Client: My target is a winged helix-turn-helix transcriptional regulator from Actinomycetes: MSNQSNEVVVDCARTFAIDHNLTAAQAPQLAAAFKALGDPVRLRLVAMIAANAGDAVCVCDLSEPFELSASTMSHHLKVLREAGLVSHERRGTWVYYRLNDETFTSLSQVLLLRQAVQ

My starting design is a 78-residue minibinder: NLRRHLRQHRRDMRVLREAIENVREQRERFQNAQEEGEPEEEIEEARDDFYQAIQILAAYIRRAIRHLRNAIISLLNQ

Where does it sit?

Consultant: Its first helix lies against target residues Glu67 to Ser71. Its second runs from the target's basic Arg81 and Arg90, across hydrophobic Val59, to acidic Glu64. All structures and binding outcomes here are computed, not measured.

Client: What does E18V do in the first helix?

Consultant: It is predicted to bind far more weakly, so the starting design remains the reference, our best so far. Glu18 touches target Ser69 and hydrogen bonds to Ser71 and the backbone of Ala70 and Ser71. Valine's side chain cannot make those bonds, which may explain why the variant has no reliable placement.

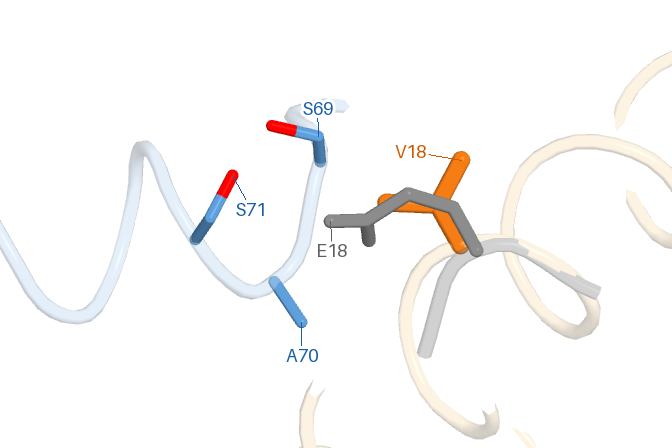
E18V overlaid on the reference pose, with the old side chain gray, the new one orange, and target Ser69, Ala70 and Ser71 blue. Only one of the repeated predictions is pictured each time, with dashes for its possible hydrogen bonds; only those that persist from model to model count as bonds in the text.

Client: And N22F, one turn along?

Consultant: This variant ranks higher and becomes the reference. Asn22 rests against target Ala70 and Ser71, while Phe22 also reaches Ser74. The ring probably covers more of that helix surface.

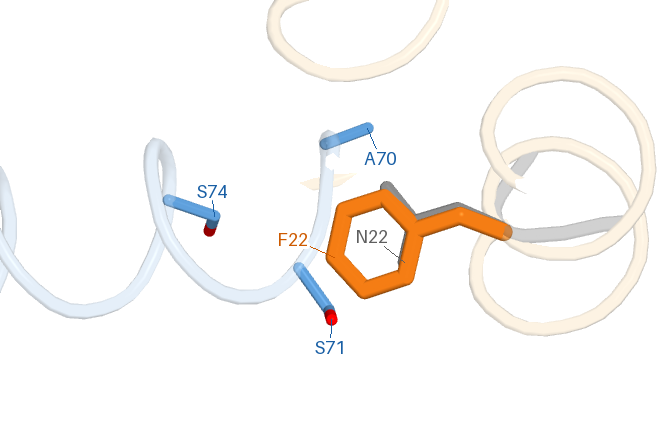
N22F beside target Ala70, Ser71 and Ser74.

Client: What about E38A, in the binder's loop?

Consultant: The rank is about the same, and the reference stays. Neither side chain makes lasting contact with the target.

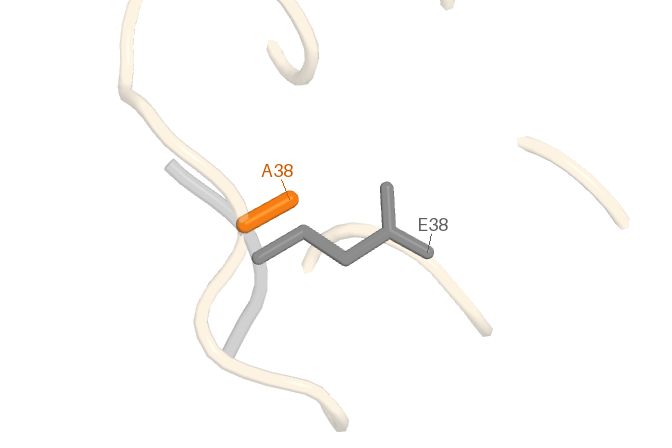
E38A, with no target residue near enough to show.

Client: How does F22N/A59L fare, with a substitution in each helix?

Consultant: It is far inferior by the score and cannot be docked with confidence. It gives up Phe22 and enlarges Ala59, which sits against target Cys60. Since the starting design docks with Asn22, I suspect crowding by leucine.

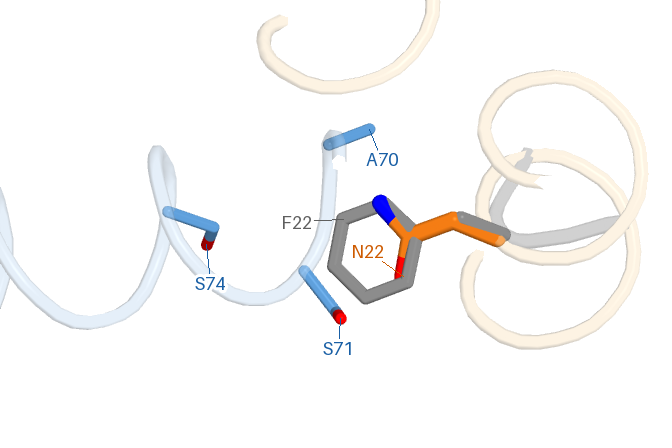
F22N overlaid on the reference pose, near target Ala70, Ser71 and Ser74.

Client: And F22G/A59E, at the same positions?

Consultant: This pair ranks far lower, also without a dependable pose. Glycine removes the ring and may loosen the binder's helix, while glutamate adds bulk and negative charge near target Glu64. Either could be responsible.

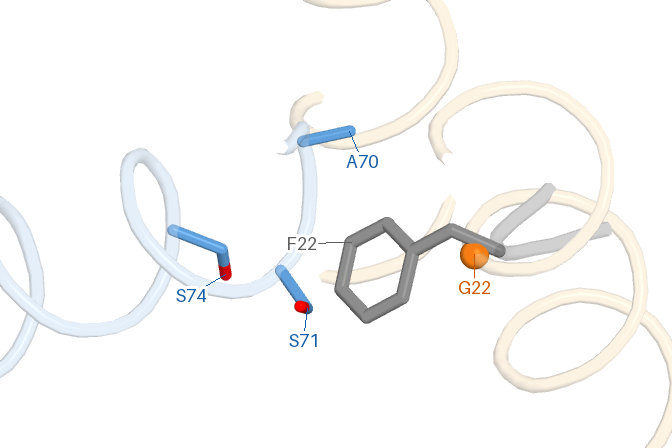
F22G overlaid on the reference pose, near target Ala70, Ser71 and Ser74.

Client: What happens with E18R/Q55R?

Consultant: It is predicted to diminish binding greatly, leaving the placement uncertain. In the reference, Gln55 on the second helix lies against target Val59, Trp94 and Val95 and bonds to the backbone of Thr93 and Val95. Long, positive arginines may disrupt both this network and Glu18's, though their effects cannot be separated.

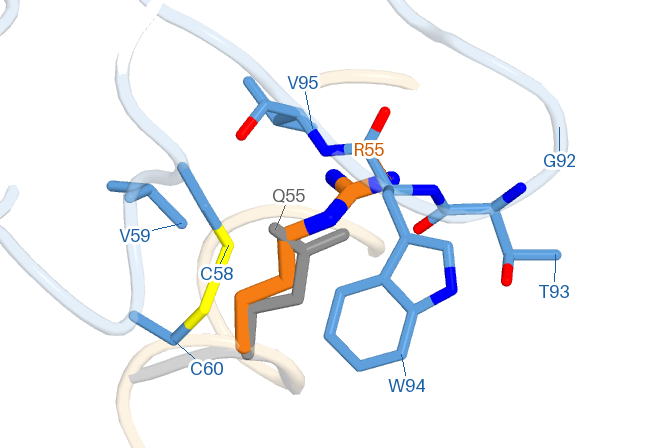
Q55R overlaid on the reference pose, near target Val59, Thr93, Trp94 and Val95.

Client: What about A59Q alone?

Consultant: It ranks lower, so Ala59 stays. Glutamine keeps the contact with target Cys60 and adds Glu64, but the binder's Arg63 stops packing against that glutamate. A longer side chain seems to intrude on its neighbor, consistent with the leucine and glutamate variants.

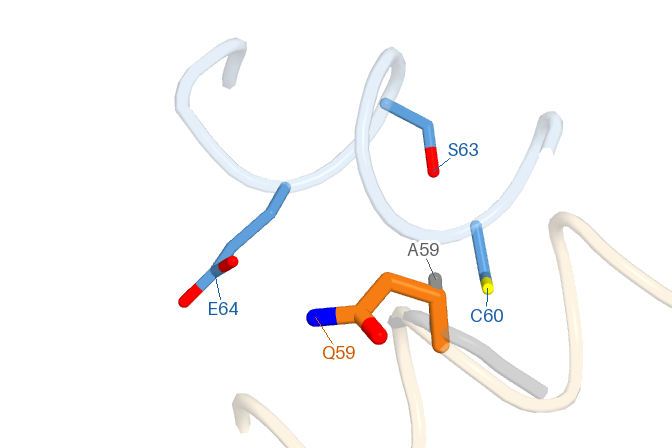
A59Q beside target Cys60, Ser63 and Glu64.

Client: And A58T, next door?

Consultant: Predicted binding is essentially unchanged, and the substitution is not kept. Neither residue steadily engages the target in this comparison.

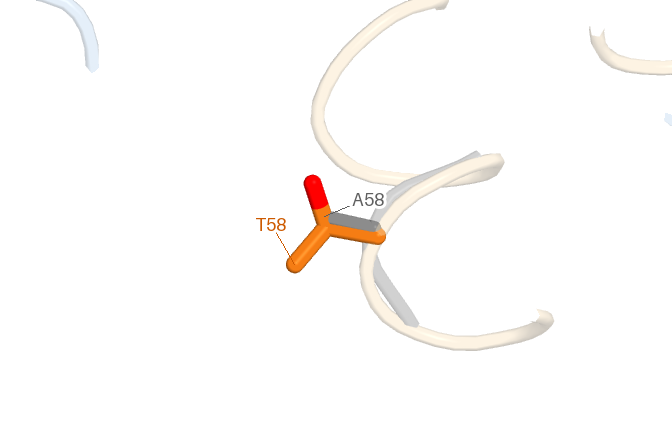
A58T, with no target residue close enough to draw.

Client: How does Q52E/R63A do in the second helix?

Consultant: It is predicted to bind more weakly. Glu52 retains glutamine's contacts with target Val59 and Tyr97 and adds a salt bridge to Arg81. Ala63, however, only grazes target Glu64, losing arginine's hydrogen bonds to the backbone of Glu64 and Phe66. That loss may outweigh the new bridge, but neither substitution is isolated.

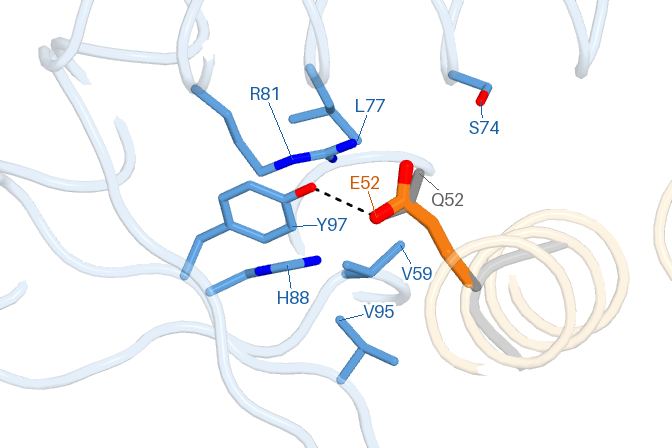
Q52E among target residues including Val59, Arg81 and Tyr97.

Client: What does Q52W do?

Consultant: The variant ranks far lower. Tryptophan keeps glutamine's partners and also reaches target Ala70, Met73, Ser74, Leu77 and Val95. Meanwhile the binder's Ile56, Tyr60 and Arg63 lose packing against target Met73, Ser63 and Glu64, respectively. The bulky ring may wedge the rest of the helix away.

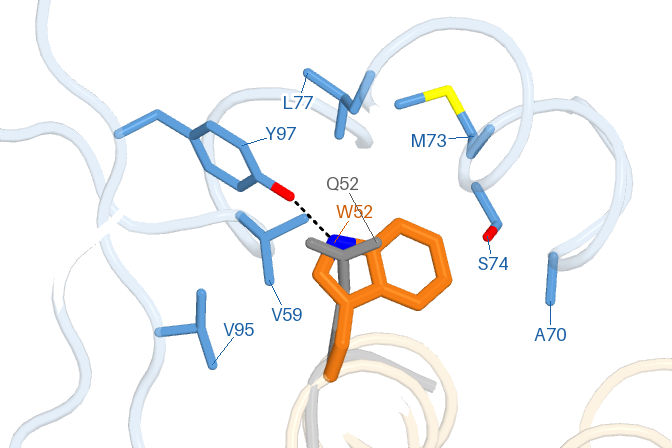
Q52W among target residues including Val59, Met73, Leu77 and Tyr97.

Client: And V15L, in the first helix?

Consultant: It is predicted to boost binding, and Leu15 joins Phe22 in the reference. Valine hardly reaches target Leu68, whereas leucine settles against both Glu67 and Leu68. Its extra length plausibly closes a gap.

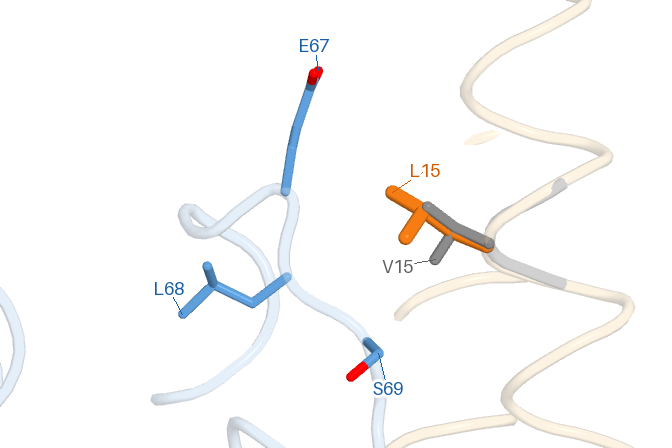
V15L beside target Glu67, Leu68 and Ser69.

Client: What comes of L15F/Y51V?

Consultant: It ranks about level, so the reference holds. Phe15 adds target Ser69 to leucine's contacts. On the second helix, Val51 keeps tyrosine's contacts with target Arg90 and Thr93 and adds Trp94 and Val95. The added contacts bring no evident net benefit.

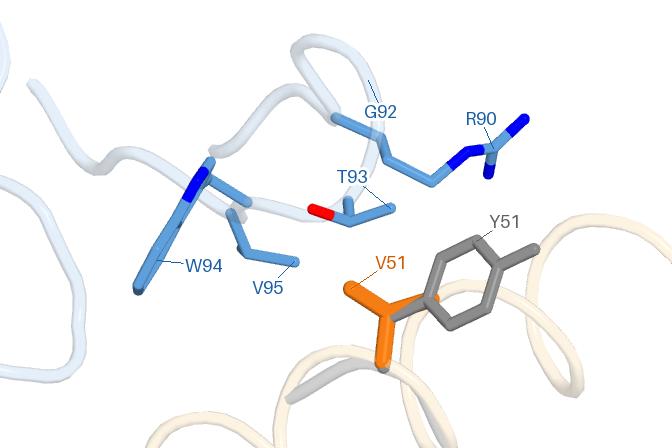
Y51V near target Arg90, Thr93, Trp94 and Val95.

Client: How about R63W?

Consultant: That is inferior by the score. Tryptophan lies against target Glu64 and Pro65 but loses arginine's backbone hydrogen bonds, and the binder's Arg62 loses its salt bridge to target Asp61. Together with the alanine variant, this suggests that position 63 needs arginine's hydrogen bond donors or its charge beside this acidic patch.

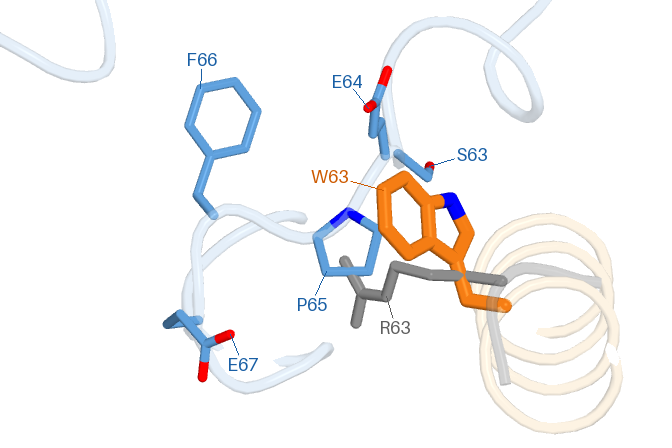
R63W beside target Glu64, Pro65 and Phe66.

Client: And Q52I/Q55N?

Consultant: The pair is superior by the score, and both enter the reference. Ile52 gives up the hydrogen bond to target Tyr97 and nestles against Val59 and Val95, a good hydrophobic match. Asn55 bonds to the target backbone at Thr93 and Val95, where Gln55 in the preceding reference bonds only to Val95. The binder also gains a salt bridge from Glu45 to target Lys78 and a hydrogen bond from Asp48 to target His88. Neither substitution can take sole credit.

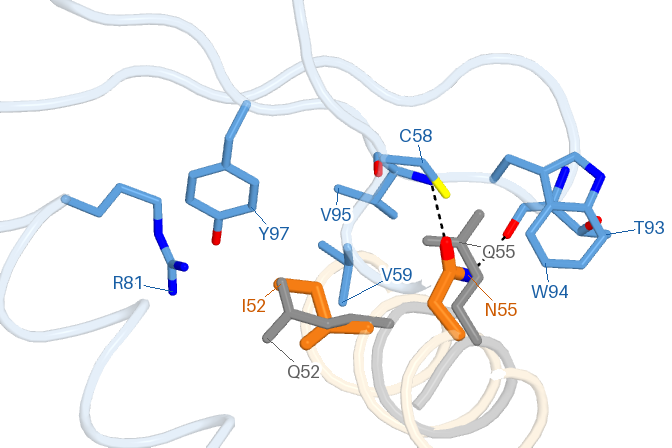
Q52I/Q55N near target Val59, Thr93, Val95 and Tyr97.

Client: What does E45R do, early in the second helix?

Consultant: The rank hardly moves, and Glu45 stays. Arginine finds no steady partner. It loses the bridge to target Lys78 but also removes a like charge near target Glu82, so the effects may cancel.

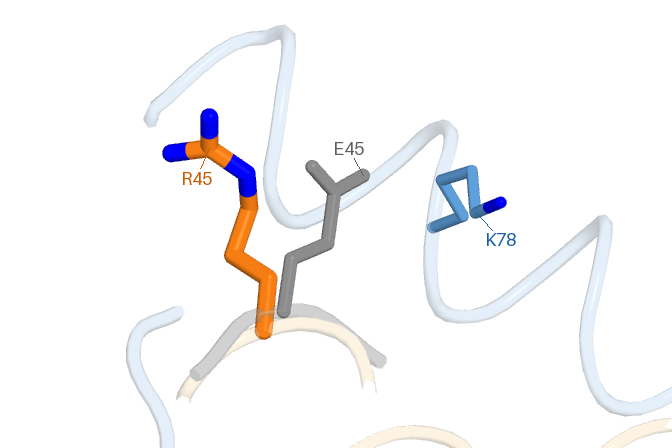
E45R near target Lys78.

Client: And Q8R/R47S?

Consultant: Predicted binding is much the same, so neither is kept. On the first helix, Arg8 loses glutamine's hydrogen bond to target Glu67. On the second, Ser47 replaces a like-charge contact with target Arg90 by a hydrogen bond. These may offset each other, or both may matter little.

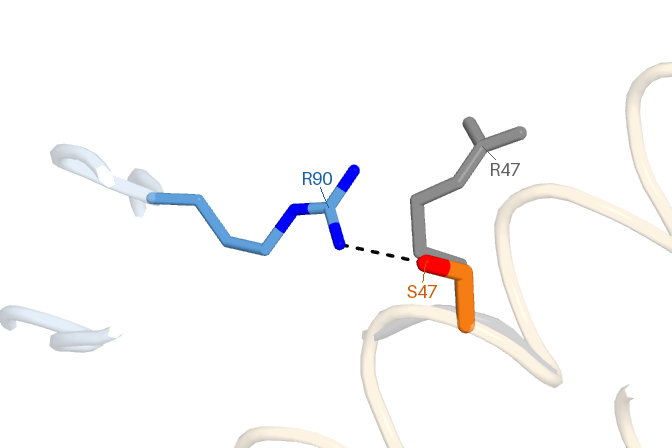
R47S beside target Arg90.

Client: What about R47E/Y60F?

Consultant: It roughly ties with the reference, which stays. Glu47 forms a salt bridge with target Arg90. Phe60, lacking the hydroxyl, loses the bond to target Leu68's backbone and shifts from Ser63 to Ser69 and Ala70. The improved charge pairing may balance that loss.

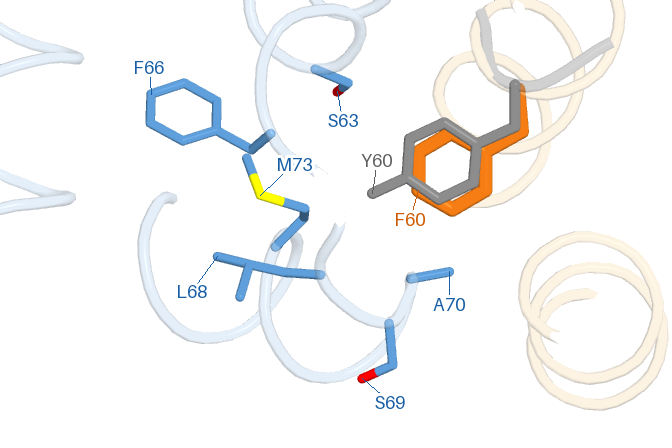
Y60F near target Ser63, Leu68, Ser69 and Ala70.

Client: Which design is best overall?

Consultant: V15L/N22F/Q52I/Q55N, which ranks far higher than the start and has a confidently predicted interface: NLRRHLRQHRRDMRLLREAIEFVREQRERFQNAQEEGEPEEEIEEARDDFYIAINILAAYIRRAIRHLRNAIISLLNQ

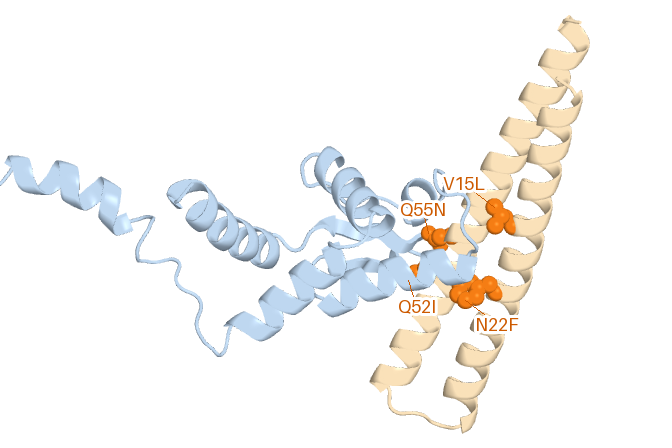
The final complex, with the target pale blue, the binder pale orange and the substituted side chains as orange spheres.

Client: So what does this target want from a binder?

Consultant: On the first helix, the predictions favor hydrophobic side chains with enough reach: Leu15 against target Glu67 and Leu68, and Phe22 against target Ala70, Ser71 and Ser74. Between them, Glu18 supplies hydrogen bonds that appear important.

On the second helix, they favor Ile52 against the target's valines together with Asn55 bonding to its strand backbone, a small Ala59 facing target Cys60, and Arg63 bonding to the backbone of target Glu64 and Phe66. The binder's Ile56 adds packing, its Asp48 and Asp49 meet the basic patch, and its Arg62 and Arg66 meet the acidic one, although no variant changes these residues.

The predictions argue against valine at binder position 18, tryptophan at 52, larger residues at 59 and replacing Arg63. Charge changes at 45 and 47 show no net gain in these variants, and extra contacts seem to help only when the neighboring ones survive.